The binder in this example covers a mostly greasy patch of its target, a MoaB/Mog domain-containing protein from a marine sediment metagenome. Strands supply isoleucine, leucine, valine-sized gaps and a phenylalanine at the center; a helix rich in leucine and lysine borders one side, and a loop with glutamine and tyrosine borders the other. Such a surface asks a binder for hydrophobic side chains in the middle and polar or charged ones around the rim. All structures and binding effects described here were computed by a model, not measured in a laboratory, so whether any of these designs really binds is unknown.

Target sequence: MKAEIISIGSEILRGQISDTNSNFIVKKLVELSIDVEHISAVSDNPESLLSTLKQALQRSDLIITTGGLGPTEDDITYQTITRALNLKLIKYPEAEKNLKRILKKINKRIFPSNLKQVYLPEGAKIIINQYGTAPAMILEKDNKIICSFPGVPPEI

Starting binder sequence: MEEEEEKERLEEFLKEMIEQFREFLKDANNPIFAVLAIIAILQQIEMVLNEEEREEAYEFFKEERDENGNPFFERLVELLEERYFR

Folding the sequences together gives this model.
């Protein structure tokens, strides 16, 4: 099984932060004897991410993305995955429940932009982030496995 | 009082993680899904829990068993042990 990691975010490409999430994930995959053959960093530009995803889908069996799961317009990961795989975004009730719980715990209002975080690709198995608003996911489609992790530490 | 509240929240967190993982594995047809879920759990532990909370999580996961009585989180416990408690 060949794995590829795609780190998403302009801040990584501008050297504003280190890509510690990719390093963590690579180390765990290697410990589990999964080969990582590509590591890419890409901006949060929709066409750049889509192109990178399509290349990854041609050459890798396991595609792991980090980042781009927040509430802003620049957070495009799930939307772009659905474009690449011809899927729809659907609302996951457990993700909405967790989003409301997290925002209430830190005394923040729920903005319409936050609600986008509860829409994930159809057919995904989601993993609730107990300490943050962005759920992770694992999706199997066309004999590929796509897994998306949050890119930033969860808010506490 | 604040310390007690934090401990209750940690236990709730760990119970919810275990339940989510159990449900995830019931429907998983591919063993790689278990690996990816373990990585997700490790990521949350790495980013959120302090040393004392990691020790409590380690003991909590060590005692969990599957339907056949086998250690349910054996791989996760091994990774936690190697990383934090060696």
């Amino acid at each position: 099984m060949k794995a590829e990691i795609i780190s998403i975010g302009s801040e990584i490409l501008r050297g504003q932060i280190s890509d510690t999430n990719s390093n963590f994930i690579v180390k765990k995959l290697v410990e589990l004897s999964i080969d990582v053959e590509h590591i890419s960093a890409v901006s949060d530009n929709p066409e750049s991410l889509l192109s990178t995803l399509k290349q990854a889908l041609q050459r890798s069996d396991l595609i792991i993305t980090t980042g781009g799961l927040g509430p802003t317009e620049d957070d495009i990961t799930y939307q772009t995955i659905t474009r690449a795989l011809n899927l729809k975004l659907i609302k996951y009730p457990e993700a909405e429940k967790n989003l409301k719980r997290i925002l209430k715990k830190i005394n923040k209002r729920i903005f319409p932009s936050n609600l986008k975080q509860v829409y994930l690709p159809e057919g995904a198995k989601i993993i609730i982030n107990q300490y943050g608003t962005a759920p992770a996911m694992i999706l199997e489609k066309d004999n590929k496995i796509i897994c998306s992790f949050p890119g930033v530490p969860p808010e506490i | 009082m604040e310390e007690e509240e934090e401990k209750e929240r940690l236990e709730e967190f760990l119970k919810e993680m275990i339940e989510q993982f159990r449900e995830f594995l019931k429907d998983a047809n591919n063993p790689i899904f278990a690996v990816l879920a373990i990585i997700a759990i490790l990521q949350q532990i790495e980013m959120v829990l302090n040393e004392e909370e990691r020790e409590e999580a380690y003991e909590f996961f060590k005692e969990e068993r599957d339907e056949n009585g086998n250690p349910f989180f054996e791989r996760l416990v091994e990774l936690l042990e190697e990383r934090y408690f060696r």

The starting binder was a helical miniprotein of 86 residues. Its first two helices covered the strands, with binder residues Phe24, Phe33 and Leu36 against the hydrophobic center, while its fourth helix lay near the target's Leu32 and lysines. Each mutant below is compared with the parent, the best design up to that point.

The first mutant carried valine 48 to histidine, near the end of the binder's second helix. Here is what the replacement did to this binder: it raised predicted affinity. Val48 had rested against the target's Tyr131; His48 kept that contact and added one with the target's Ile156. A likely reason is that the larger, aromatic histidine covered more of this surface. Elsewhere, the binder's Asp27 gained a salt bridge with the target's Lys125. The mutant became the new parent.

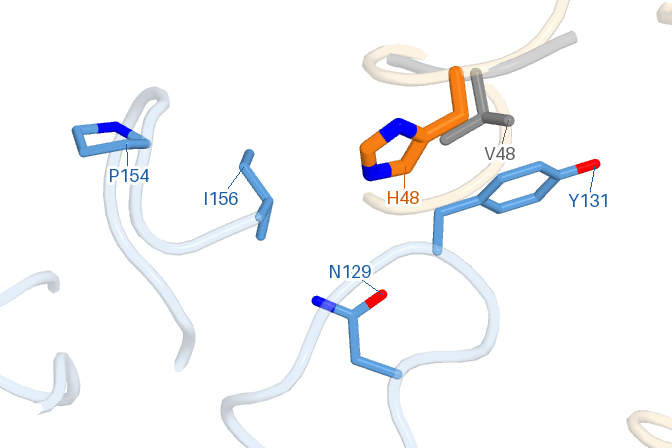
Valine 48 to histidine, with the old side chain in gray, the new one in orange and the target's Asn129, Tyr131, Pro154 and Ile156 in blue. Dashes in these pictures mark polar contacts in a single prediction; some don't hold up in repeat predictions, and the text doesn't count them.

Next came isoleucine 39 to valine, in the middle of the second helix. The variant showed essentially unchanged predicted binding to the target. Ile39 had touched the target's Ile25, Lys28, Leu29, Leu32 and Phe149; Val39 kept Ile25, Lys28 and Phe149. The shorter side chain was still hydrophobic, which may be why losing the two leucine contacts cost so little. The parent stayed as it was, with Ile39.

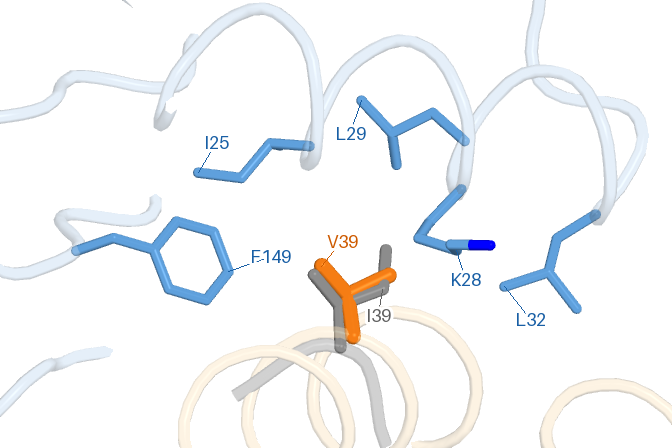
Isoleucine 39 to valine, beside the target's Ile25, Lys28, Leu29, Leu32 and Phe149.

The following mutant paired phenylalanine 24 to glutamate, on the first helix, with methionine 47 to leucine, on the second. The effect was predicted to be unfavorable for binding. Phe24 had lain against the target's Lys125, Ile127 and Ile138. Glu24 formed a salt bridge with Lys125 but lost the contacts with both isoleucines, and a charged group is probably a poor substitute for an aromatic ring there. Leu47 also lost Met47's contacts with the target's Pro153 and Ile156, so the two replacements cannot be separated. The parent was retained.

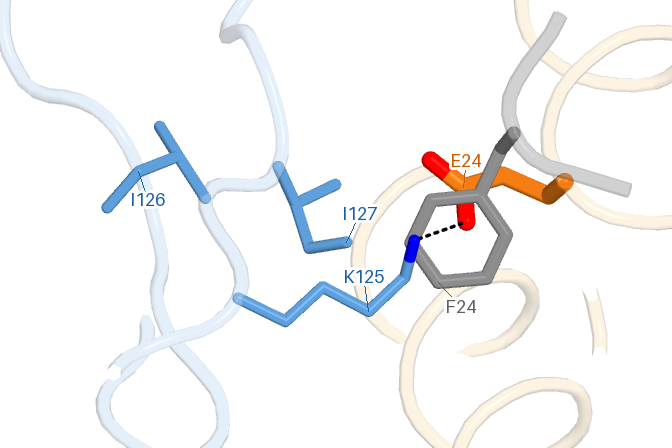
Phenylalanine 24 to glutamate, with the old binder laid onto the new pose and the target's Lys125, Ile126 and Ile127 shown.

Another double mutant combined phenylalanine 13 to tyrosine, on the first helix, with leucine 49 to phenylalanine, in the loop after the second. According to the structural model, the pair decreased predicted binding to the target. Yet Tyr13 still touched the target's Gln130 and Tyr131, as Phe13 had, and Phe49 still touched Tyr131. The binder's His48 even gained a hydrogen bond to the target's Asn129, while Gln44 lost one to the backbone of Gln130. These contacts do not clearly explain the result. The parent was kept.

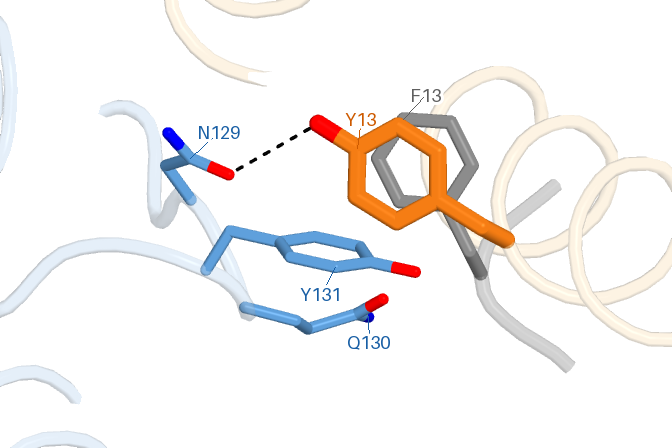
Phenylalanine 13 to tyrosine, near the target's Asn129, Gln130 and Tyr131.

Then isoleucine 32 to threonine, at the start of the second helix, was joined to arginine 83 to glutamate, on the fourth. Compared with the parent, the mutant was predicted to enhance affinity for the target. Arg83 had sat close to the target's Lys28, two positive charges together; Glu83 instead made salt bridges with Lys27 and Lys28, although it also lay near the target's Glu31. That better match of charge may have helped. Thr32 kept Ile32's contacts with the target's Met1 and Ile145 but not Ile34, and its own share of the gain is unknown. Both replacements were carried forward.

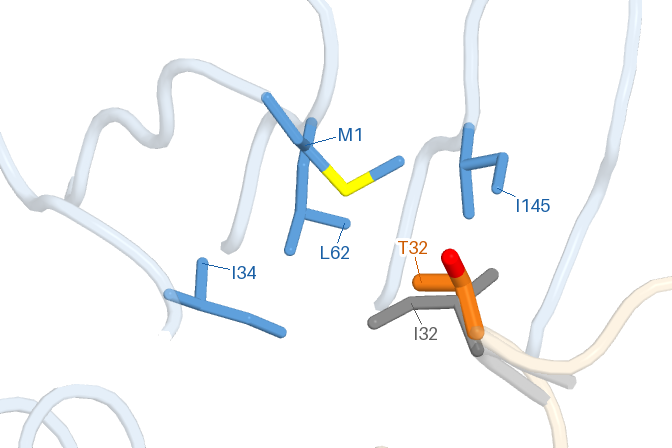
Isoleucine 32 to threonine, beside the target's Met1, Ile34, Leu62 and Ile145.

Position 13 was changed again, this time phenylalanine to histidine, together with alanine 40 to asparagine on the second helix. Here is what the pair did to this binder: it raised predicted affinity. His13 kept the contacts with the target's Gln130 and Tyr131 and added hydrogen bonds to Arg101 and Tyr131. Asn40 touched Ile127 and Phe149, just as Ala40 had. The new polar contacts of histidine offer a plausible reason, but the two replacements were never tested apart. Both entered the new parent.

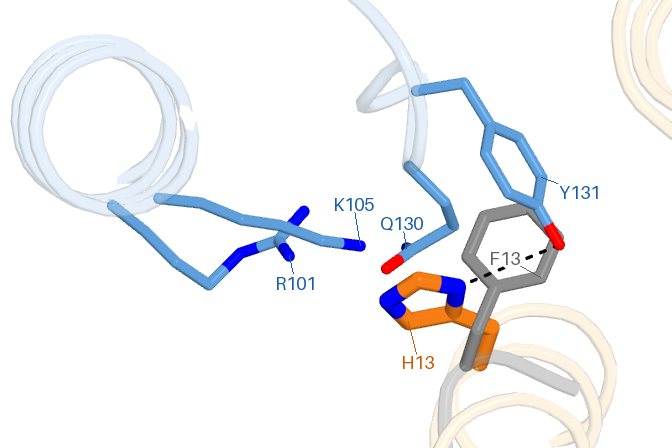
Phenylalanine 13 to histidine, near the target's Arg101, Lys105, Gln130 and Tyr131.

A fourfold mutant followed: glutamate 16 to serine, isoleucine 39 to valine, glutamine 43 to leucine and glycine 69 to proline. The variant showed improved predicted binding to the target. Ser16, on the first helix, made a hydrogen bond to the target's Gln130, which Glu16 had only grazed. On the second helix, Gln43 gave up hydrogen bonds to Asn21 and the backbone of Pro150, while Leu43 settled against Asn21, Phe24, Ile25 and Phe149. Added hydrophobic contact there may have contributed. Val39 kept Ile25 and Phe149, and position 69, in a loop, had no steady contact before or after. No single replacement can claim the gain. All four were carried forward.

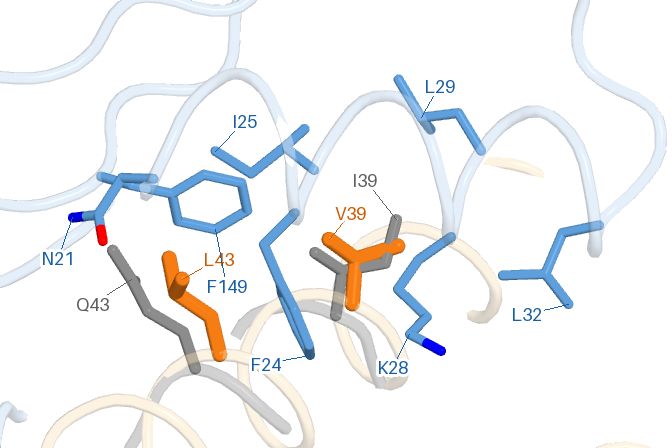
Isoleucine 39 to valine and glutamine 43 to leucine, among the target's Asn21, Phe24, Ile25, Lys28, Leu29, Leu32 and Phe149.

The next mutant joined leucine 42 to methionine, on the second helix, with glutamate 83 to tyrosine, on the fourth. The effect was predicted to be unfavorable for binding. Met42 kept Leu42's contacts with the target's Phe24 and Lys28. Tyr83 also touched those two residues, but the salt bridges from Glu83 to Lys27 and Lys28 were gone. Losing the negative charge beside two lysines is a reasonable explanation, though methionine 42 may have played a part. The parent was unchanged.

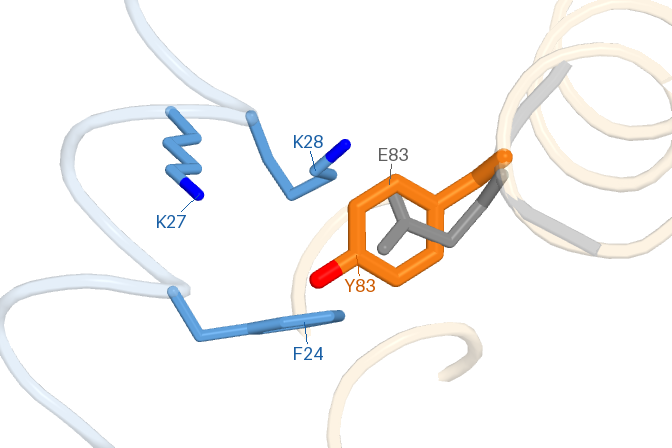
Glutamate 83 to tyrosine, near the target's Phe24, Lys27 and Lys28.

Two neighbors on the second helix were then replaced together: isoleucine 38 to alanine and valine 39 to serine. According to the structural model, this greatly decreased predicted binding to the target. Val39 had touched the target's Ile25 and Phe149; Ser39 kept only Phe149. Ala38 lost the slight contact Ile38 had made with Leu32. Both replacements removed hydrophobic bulk, which probably suited this greasy region badly. Neither was kept.

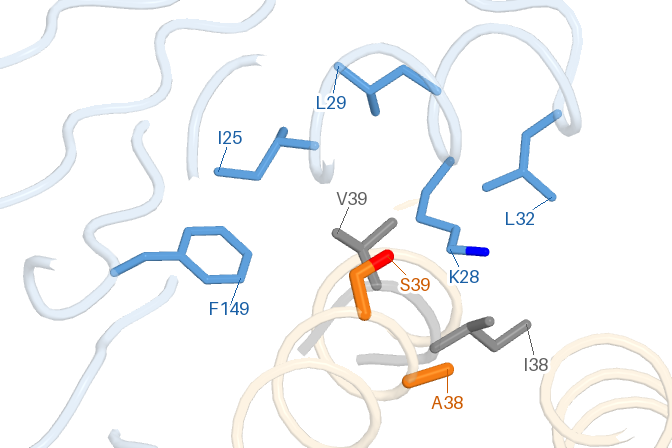
Valine 39 to serine and isoleucine 38 to alanine, beside the target's Ile25, Lys28, Leu29, Leu32 and Phe149.

A broader mutant held leucine 10 to aspartate, asparagine 30 to isoleucine, phenylalanine 33 to tyrosine and leucine 79 to alanine. Compared with the parent, it was predicted to reduce affinity for the target greatly. Tyr33, on the second helix, gained a hydrogen bond to the target's Glu140 and kept contact with Lys125, Ile138 and Ile145. On the fourth helix, Ala79 lost Leu79's contacts with Glu31 and Leu32, as expected of a much smaller side chain. Positions 10 and 30 had touched the target only lightly. That lost contact may have mattered, but the four effects cannot be divided. The parent remained.

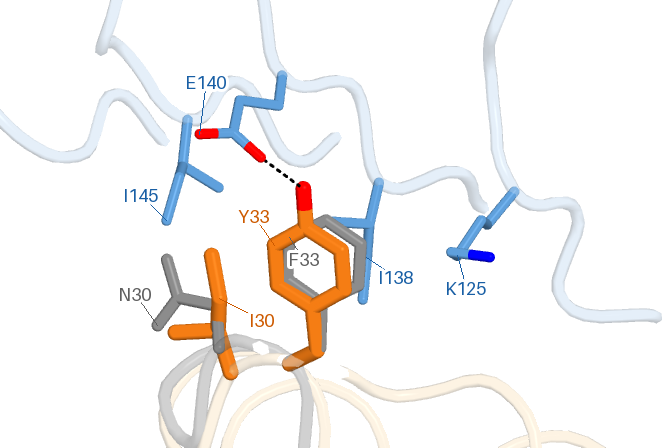
Phenylalanine 33 to tyrosine and asparagine 30 to isoleucine, near the target's Lys125, Ile138, Glu140 and Ile145.

Phenylalanine 24 to tyrosine was tried next, with leucine 79 to phenylalanine. Here is what the pair did to this binder: it lowered predicted affinity by a large margin. Tyr24 gained a hydrogen bond to the backbone of the target's Ile126 and kept Lys125 and Ile127, but lost Ile138. Phe79 kept Glu31 and Leu32 and added Lys28. A polar hydroxyl may fit poorly in the hydrophobic center, yet the contacts alone do not account for so large a drop. The parent stood.

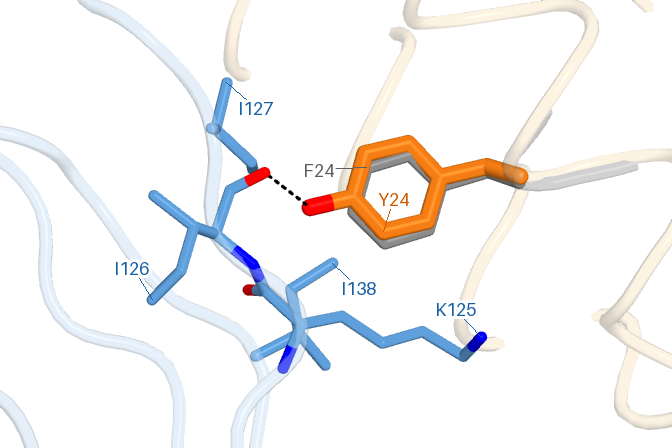
Phenylalanine 24 to tyrosine, beside the target's Lys125, Ile126, Ile127 and Ile138.

On the same first helix, serine 16 to aspartate was combined with phenylalanine 24 to arginine. The variant showed reduced predicted binding to the target. Asp16 preserved the hydrogen bond and contact with the target's Gln130. Arg24 made a hydrogen bond to the backbone of Ile126 but lost Phe24's contacts with Lys125, Ile127 and Ile138. Exchanging an aromatic side chain for a charged one was probably costly here, although aspartate 16 was not tested alone. The parent was retained.

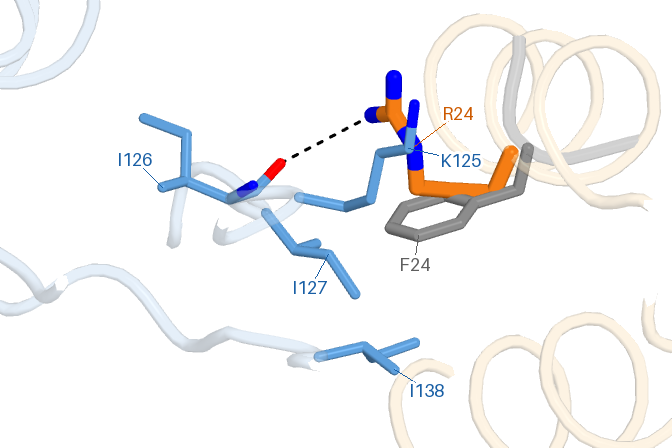
Phenylalanine 24 to arginine, near the target's Lys125, Ile126, Ile127 and Ile138.

Arginine 9 to methionine, on the first helix, was paired with asparagine 40 to histidine, on the second. The effect was predicted to be neutral for binding. Arg9 had lain against the target's Lys105 despite their like charges; Met9 hardly reached it. Relief from that repulsion may have offset the lost contact. His40 kept Asn40's contacts with Ile127 and Phe149. Neither replacement was carried forward.

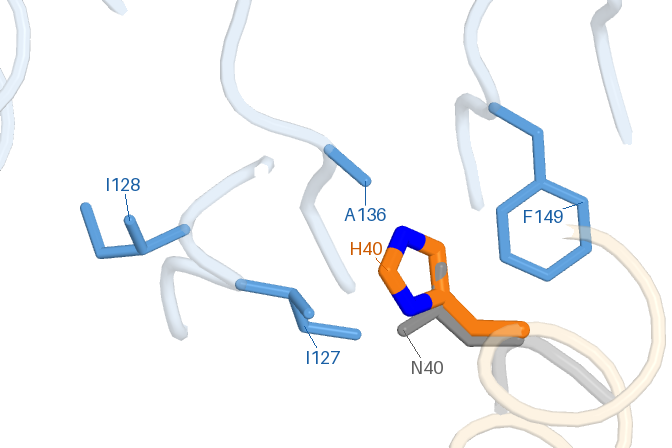
Asparagine 40 to histidine, beside the target's Ile127, Ile128, Ala136 and Phe149.

Another mutant brought phenylalanine 33 to lysine together with leucine 79 to tyrosine. According to the structural model, this greatly decreased predicted binding to the target. Lys33 formed a salt bridge with the target's Glu140 but lost Phe33's contacts with Lys125, Ile138 and Ile145. Tyr79 kept Glu31 and Leu32 and added a hydrogen bond to the backbone of Glu31. The likeliest cost was the hydrophobic contact given up at position 33, though tyrosine 79 cannot be excluded. The parent was kept.

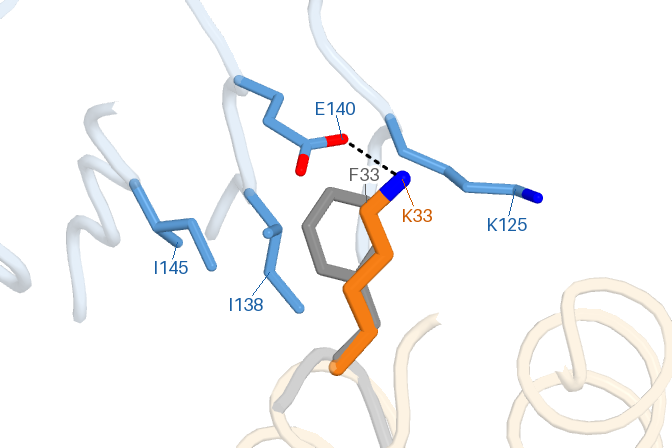
Phenylalanine 33 to lysine, near the target's Lys125, Ile138, Glu140 and Ile145.

The last mutant carried glutamine 44 to proline alone, within the second helix. Compared with the parent, it was predicted to reduce affinity for the target. Gln44 had made only light contact with the target's Asn129, Tyr131 and Pro150, and Pro44 rested more firmly on Tyr131. Since proline tends to disrupt helices, the harm may have come from the binder's own shape. The parent again stayed in place.

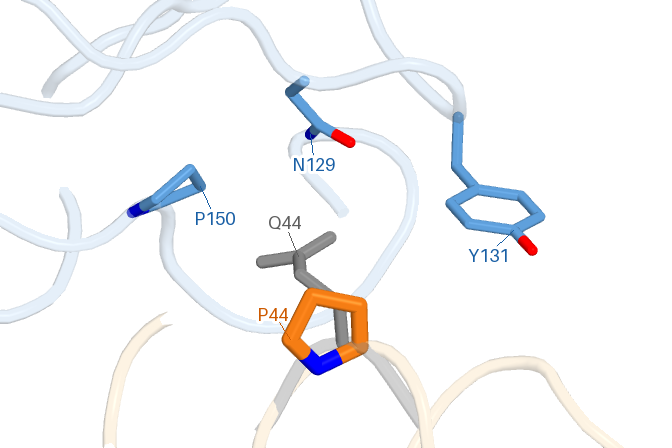
Glutamine 44 to proline, beside the target's Asn129, Tyr131 and Pro150.

The overall best design was therefore the fourfold mutant with serine 16, valine 39, leucine 43 and proline 69, which also carried histidine 13, threonine 32, asparagine 40, histidine 48 and glutamate 83 from earlier rounds. Its predicted binding was far better than that of the starting binder.

Final binder sequence: MEEEEEKERLEEHLKSMIEQFREFLKDANNPTFAVLAIVNILLQIEMHLNEEEREEAYEFFKEERDENPNPFFERLVELLEEEYFR

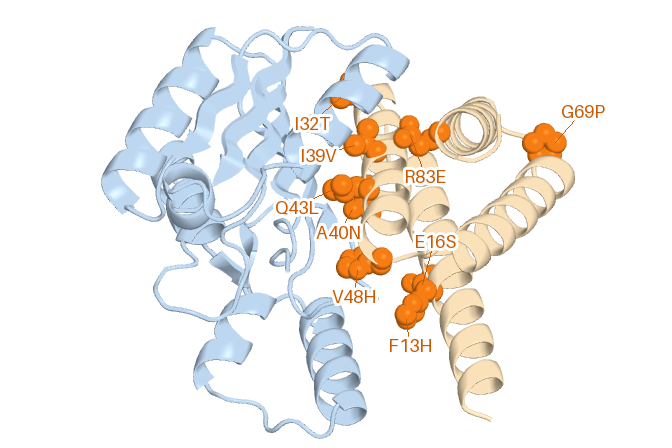
The whole final complex, with the target in pale blue, the binder in pale orange and the side chains that differ from the start as orange spheres.

What this target wants from a binder, as far as the predictions show, is a hydrophobic core with a matched rim. At the center, they favor phenylalanine at binder positions 24 and 33, against the target's Lys125, Ile138 and neighboring strand residues. Glutamate, tyrosine and arginine at 24, and tyrosine and lysine at 33, all came with lower predicted affinity, even where they gained a hydrogen bond or salt bridge; every one of those mutants held a second change, so the lesson is strong but not isolated. Leu36 lies in the same core but was never varied.

Along the second helix, position 39 tolerated either isoleucine or valine, while serine there, together with alanine 38, went with a large loss. Leucine 43 belonged to a favorable combination. Near the target's Lys27 and Lys28, the predictions favor a negative charge at position 83 over arginine or tyrosine, again with partner changes present. Leucine is the safer choice at position 79, since alanine, phenylalanine and tyrosine all appeared in much weaker mutants, never alone.

Toward the target's Gln130 and Tyr131, histidine 48 has the clearest support, having been tested by itself. Histidine 13 and serine 16 also fit there, but only as parts of favorable combinations. What the predictions advise against is placing polar or charged groups in the hydrophobic center, trimming bulk around positions 38 and 39, and putting proline at position 44 of the second helix.